# Fitting a minibinder to GrpE

Our starting design is a 66-residue minibinder that lays its strands and first helix against a helical, largely hydrophobic surface of GrpE from an Acidobacteriota bacterium.

Target sequence: MEKDAIEKVESPECLEASDTPEPTPSELERLEQELEATRDQLLRTLADFENYRRRIEKEAESIGQAGKRDLLLGLLDVMDSFDQASHLTAEEAEASQGLQAIHRQLLNLLESHGVKPFHSLGEKFDPQLHEAVDTVEAEEVGVEPGTIVQEYQKGYRWDGRVLRPARVQVAR

Starting binder: QEIYEVELSLMRDKDGLPLFMTFTMELTEEELEDFEALLERYLEENPESDEDDPMRMMLRARRRQQ

Predicted structure:
């Protein structure tokens, strides 16, 4: 006699099972495909994130020379603020010791990137290095014509090339 | 005295391509405060005029045990 076999638990669509019903063979296959698709999407997302991160890091390290020049010029404007603070009296200079320490560290960091200030005061004016923003009579200041008598803005080189000319007053 | 690892970042977005450089230094708390004040004053005196790709300077600091 076909016992409850007629009620035969049909096949794959059987749906019993109490709290955590066991999946049918076709449900197992679908779940496995869904799990694999989810894993593939996760792996792709992780790979995309890593590729994006590496691209950003590489672009930051391999910024073209023009891009680095732009960023460095902005930092030199900040260095000018430190240079202006160097005109303080001895009492004011001592009170600003923290700023002087920062200034030295920034100069060291700039040098580690090949950026160095050059000395202009007392030197002979050179159009390749200096921008003359005004003049004074050489006889009035007691120096030879063409001598730099004041530096208004410090000039910098980058890897031996002029990054920014010094802005100076020239005796004429 | 407390030492902070301070990262100065210079950033600009040029034609959709981010450009940045970073400089790392070690500062005391007092030095860090002085640097932040100097940068704030500089930025107030030199507001960004190029709205398409402004240059930004930012400090990030993390305390270090000595």

From the binder's strands, L10, M21, F23 and M25 cover a patch formed by the target's L71, L72, L75, L106 and L109. The binder's first helix reaches target V78, F82, L99 and I102. Binder R12 forms a salt bridge with target D70, and the backbone of binder E26 hydrogen-bonds to target Q105.

Every structure and outcome here is computed by a prediction model, with nothing measured in an assay. We compare each variant with the baseline, the best design so far.

## 1. E31->D

We begin in the binder's first helix, where E31 rests against target G98 and I102. It seems that E31->D is very unfavorable to predicted binding, and the model cannot place the variant reliably. Aspartate keeps the charge but is one methylene shorter, so reach may be what matters.

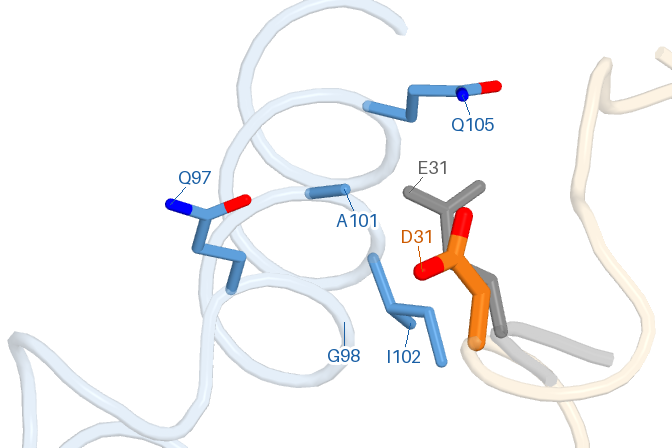
E31->D beside target G98 and I102, with the old side chain gray, the new one orange and target residues blue. In every panel, a dashed line is a polar contact in that particular model; a bond that most other predictions lack is treated as absent in the text.

## 2. L8->G

Binder L8, in the first strand, only grazes target L75 and L106. Swapping in glycine is predicted to leave a much weaker binder, with no dependable bound structure. Glycine removes the side chain and loosens the backbone, so the leucine may support the strand as well as the interface.

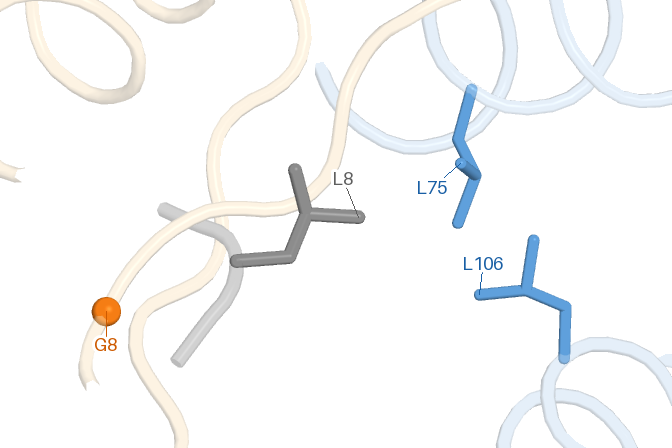
L8->G, overlaid on the earlier pose, near target L75 and L106.

## 3. L27->E

In the second strand, binder L27 brushes target I102 and Q105. Predicted binding after L27->E deteriorates sharply, and the pose becomes uncertain. A carboxylate probably pays too much to shed water beside the target's isoleucine.

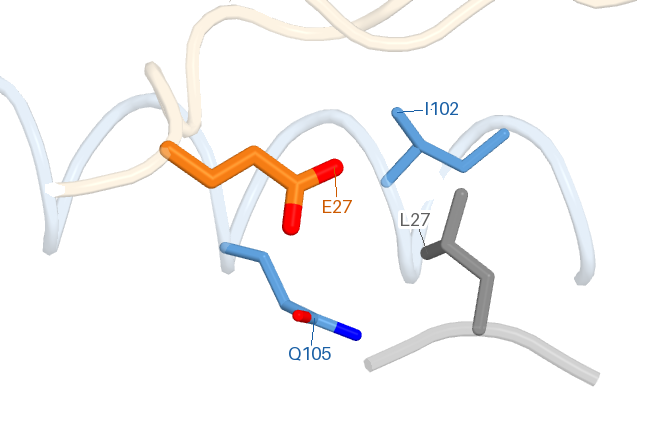
L27->E, overlaid on the earlier pose, near target I102 and Q105.

## 4. N46->R

Binder N46 sits in a loop without lasting target contact. I'd call N46->R a predicted winner, and it joins the baseline. The arginine has no lasting contact either, so the interface doesn't explain the gain. Perhaps a positive charge helps this acidic binder indirectly.

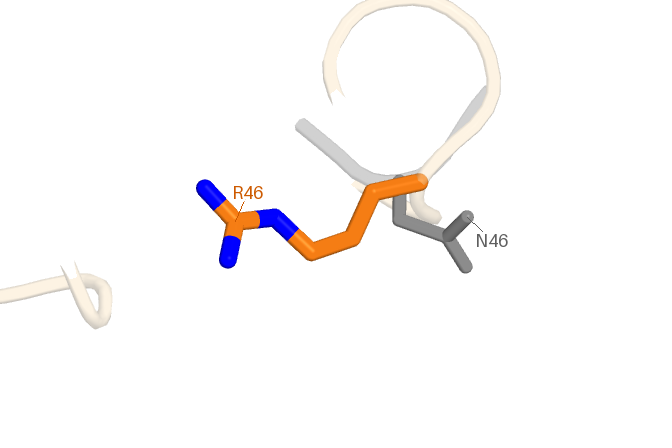
N46->R, with no target residue close enough to draw.

## 5. M21->L and D50->Y

Binder M21, in the second strand, lies against target L71 and L72, while loop residue D50 makes no consistent contact. From what the model says, M21->L with D50->Y likely diminishes binding, so we keep the baseline.

The leucine holds both contacts and adds target K68, and the tyrosine finds no partner. That doesn't explain the loss, and we can't assign it to either change.

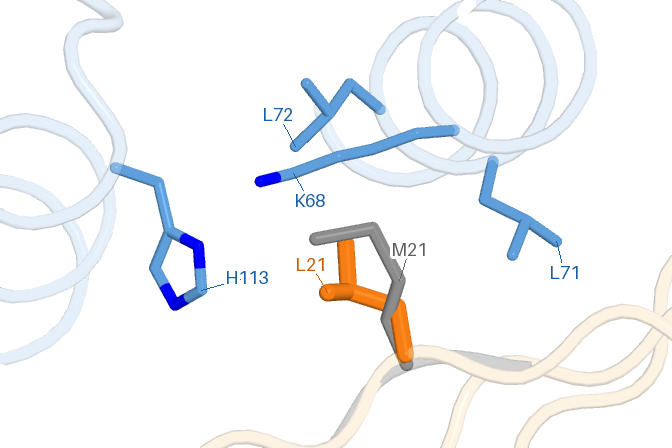
M21->L beside target K68, L71 and L72.

## 6. M25->F

Further along that strand, binder M25 meets target L106 and L109. With M25->F, the binder appears in the model to bind far less tightly, and no convincing complex emerges. Both residues are hydrophobic, but a rigid ring may not fit where methionine can bend.

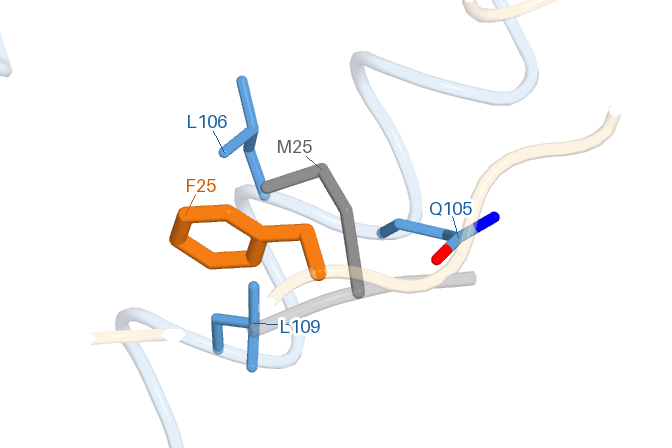
M25->F, overlaid on the earlier pose, near target Q105, L106 and L109.

## 7. D34->S

Binder D34, in the first helix, touches target L99. It seems that D34->S is strongly unfavorable to modelled binding, leaving the placement in doubt. Serine may cover less of that leucine, or the missing charge may unsettle the binder itself.

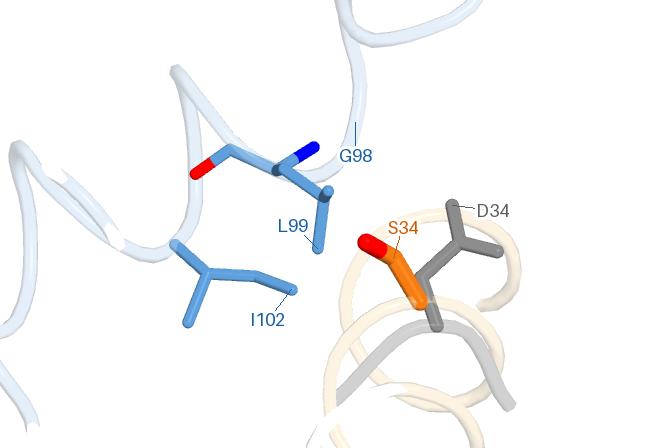
D34->S, overlaid on the earlier pose, near target G98, L99 and I102.

## 8. F35->L

Next door, binder F35 spans target F82, I102 and L106. Swapping in leucine is expected to leave a weaker binder. It still meets F82 and I102 but loses L106, suggesting that the full ring is needed to bridge this space.

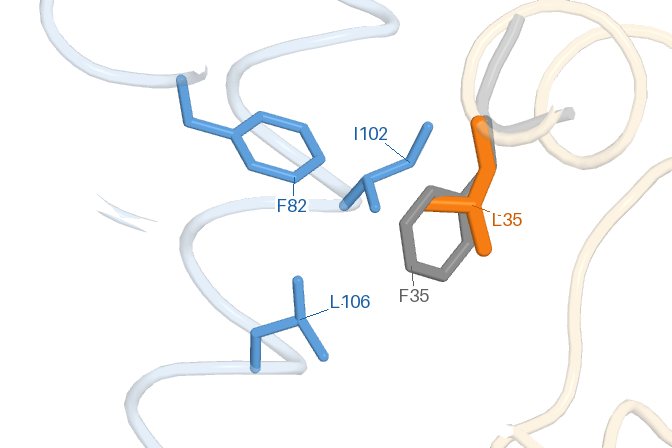
F35->L among target F82, I102 and L106.

## 9. K14->R

Binder K14, in the first strand, makes glancing contact with target D70. Predicted binding after K14->R remains comparable, and the baseline keeps lysine. Arginine does form a salt bridge with D70, but water may compete away the benefit at the edge of the interface.

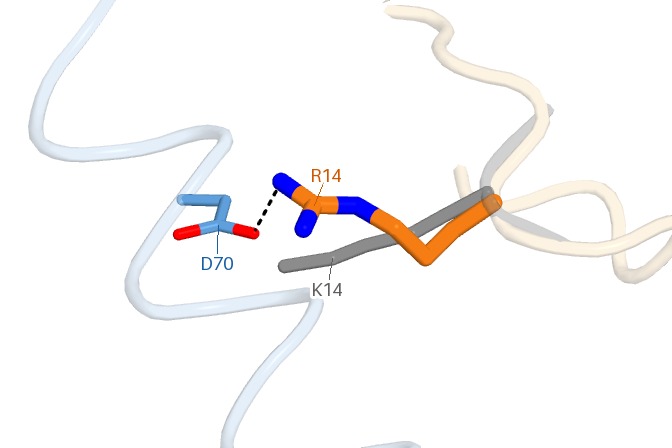
K14->R beside target D70.

## 10. L39->A

Back in the first helix, binder L39 leans on target V78. I'd call L39->A a heavy loser in the prediction, which yields no trustworthy pose. Alanine suits helices, so the likelier problem is a gap where leucine reached the valine.

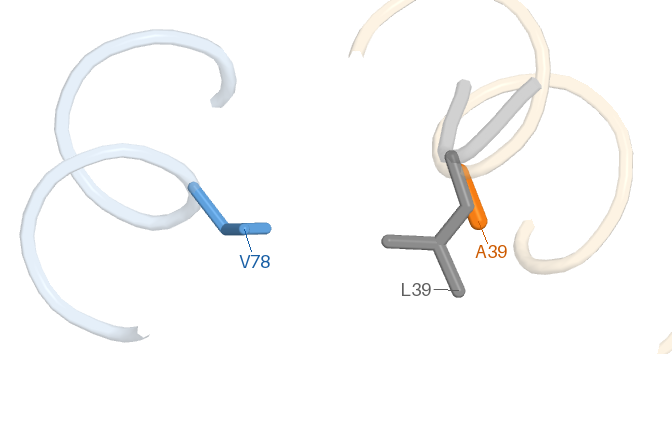
L39->A near target V78.

## 11. M25->L

We return to binder M25 and its neighbors, target L106 and L109. From what the model says, M25->L likely enhances binding, and we carry it forward.

Leucine keeps both contacts and adds target Q105, while binder L27 now settles against target I102. Given the phenylalanine result, this site seems to prefer a compact aliphatic group to an aromatic ring.

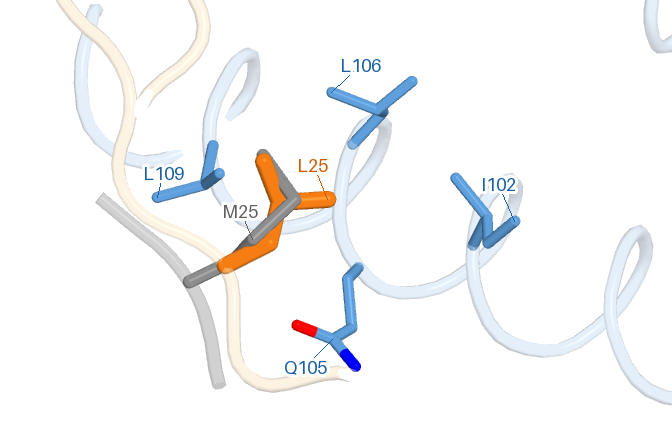
M25->L beside target I102, Q105, L106 and L109.

## 12. L17->E

Binder L17, in the second strand, just skims target I63. With L17->E, the modelled binder appears to bind much less tightly and has no well-defined position. As at binder position 27, charge beside a target isoleucine may be costly even where the original contact is light.

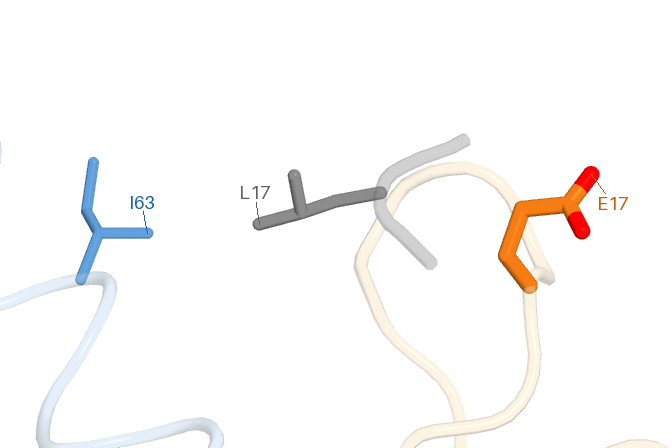
L17->E, overlaid on the earlier pose, near target I63.

## 13. M21->L and L39->V

In the current baseline, binder M21 contacts target K68, L71 and L72, and binder L39 contacts target V78. It seems that M21->L with L39->V is highly unfavorable to predicted binding.

L21 lets go of K68, and V39 no longer holds V78. Elsewhere, binder L17 gains target I63, while binder M57 loses target G74. The net effect may be a looser fit, but this variant alone can't tell us which change is responsible.

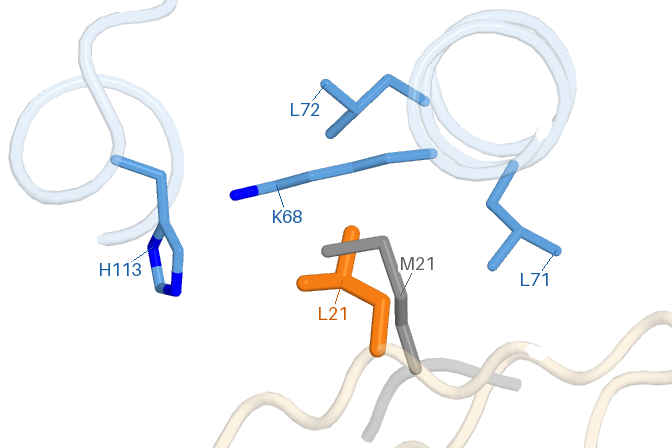
M21->L beside target K68, L71 and L72.

## 14. L39->V

Now binder L39, the partner of target V78, changes by itself. Swapping in valine is predicted to leave a far weaker binder. Again the V78 contact disappears, and binder M57 comes away from target G74.

So L39->V is enough for a large loss without M21->L. Alanine and valine are both shorter than leucine, which points to reach as the requirement.

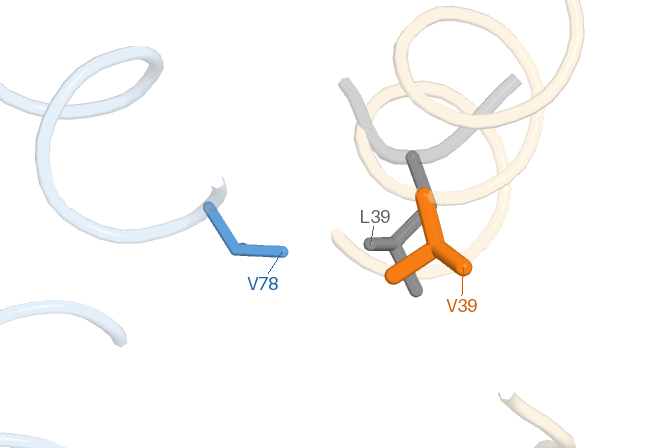
L39->V near target V78.

## 15. L38->I

Binder L38, also in the first helix, sits against target S81 and F82. Computed binding after L38->I deteriorates greatly, and the model can't settle on a complex. Isoleucine has the same volume but branches nearer the backbone, which may spoil the fit or strain the helix.

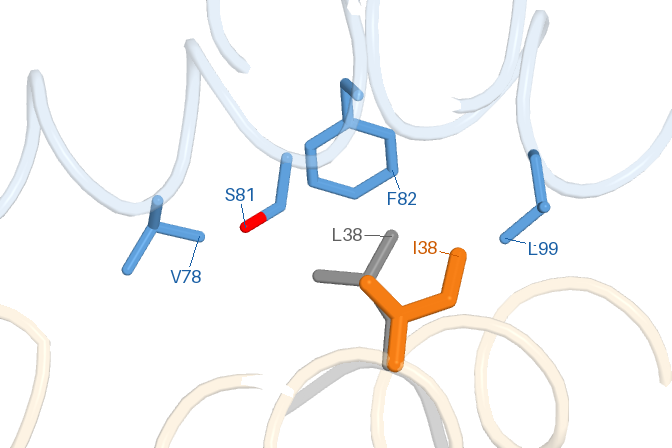
L38->I, overlaid on the earlier pose, near target V78, S81, F82 and L99.

## 16. L19->A and Y42->K

Binder L19, in the second strand, touches target G67 and L71, while Y42, in the first helix, covers target D77 and V78. I'd call L19->A with Y42->K a predicted winner, and both enter the baseline.

Alanine keeps the same partners. Lysine gives up V78 but stays against D77 and hydrogen-bonds to its backbone. Binder L17 gains target I63, while binder R12 loses its salt bridge to target D70. A small residue may let the strand approach the target's glycine, and a positive charge may suit its aspartate, but we can't divide the credit.

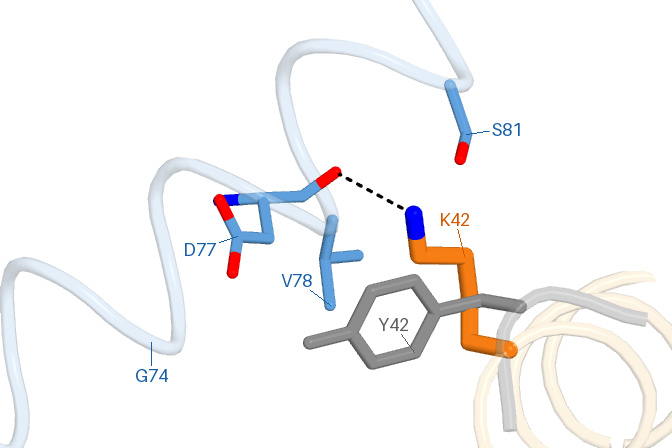
Y42->K beside target G74, D77, V78 and S81.

## 17. A19->L and F23->Y

Binder A19 faces target G67 and L71, and binder F23, on the same strand, nestles among target L75, L109 and H113. From what the model says, A19->L with F23->Y likely diminishes binding severely, with no credible pose. The baseline stands.

Earlier baselines accommodated L19, so I suspect the cost of burying tyrosine's hydroxyl among leucines. Restored bulk at position 19 could also contribute, since neither change is tested alone.

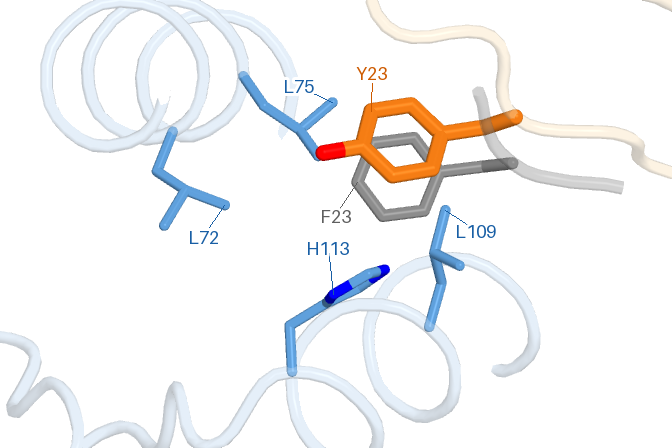
F23->Y, overlaid on the earlier pose, near target L72, L75, L109 and H113.

## What GrpE wants from a binder

The best design comes from variant 16 and carries L19->A, M25->L, Y42->K and N46->R. It is predicted to bind far better than the start, with a confidently modelled interface.

Final binder: QEIYEVELSLMRDKDGLPAFMTFTLELTEEELEDFEALLERKLEERPESDEDDPMRMMLRARRRQQ

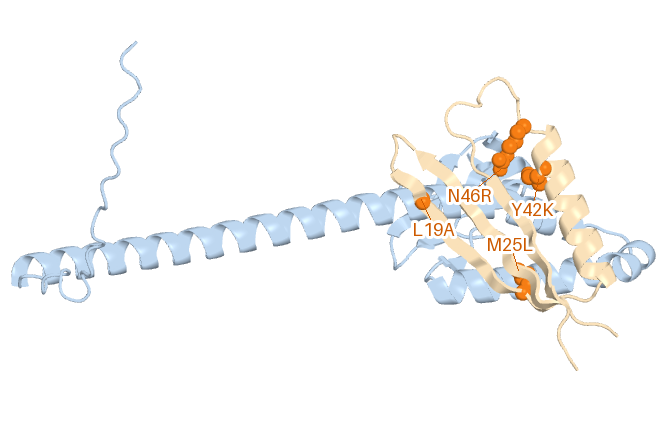
The final complex, with the target pale blue, the binder pale orange and side chains that differ from the start as orange spheres.

The predictions favor closely fitted hydrophobic side chains. On the binder's strands, L10, M21, F23 and L25 cover the target's leucine patch, with leucine preferred at 25 over methionine and especially phenylalanine. In the binder's helix, they favor an aromatic ring at 35, bridging target F82, I102 and L106, and leucines at 38 and 39, against target F82 and V78.

Around that core, they favor keeping binder L8, L17, L27, E31 and D34. Binder A19 and K42 help as a pair, facing target G67 and D77, and R46 helps without steady contact. Salt bridges to target D70 appear optional.

The predictions argue against putting negative charge at binder positions 17 and 27, shortening the side chains at 8, 31, 34, 35 or 39, and branching near the backbone at 38. More tentatively, they favor keeping a hydroxyl off the ring at 23.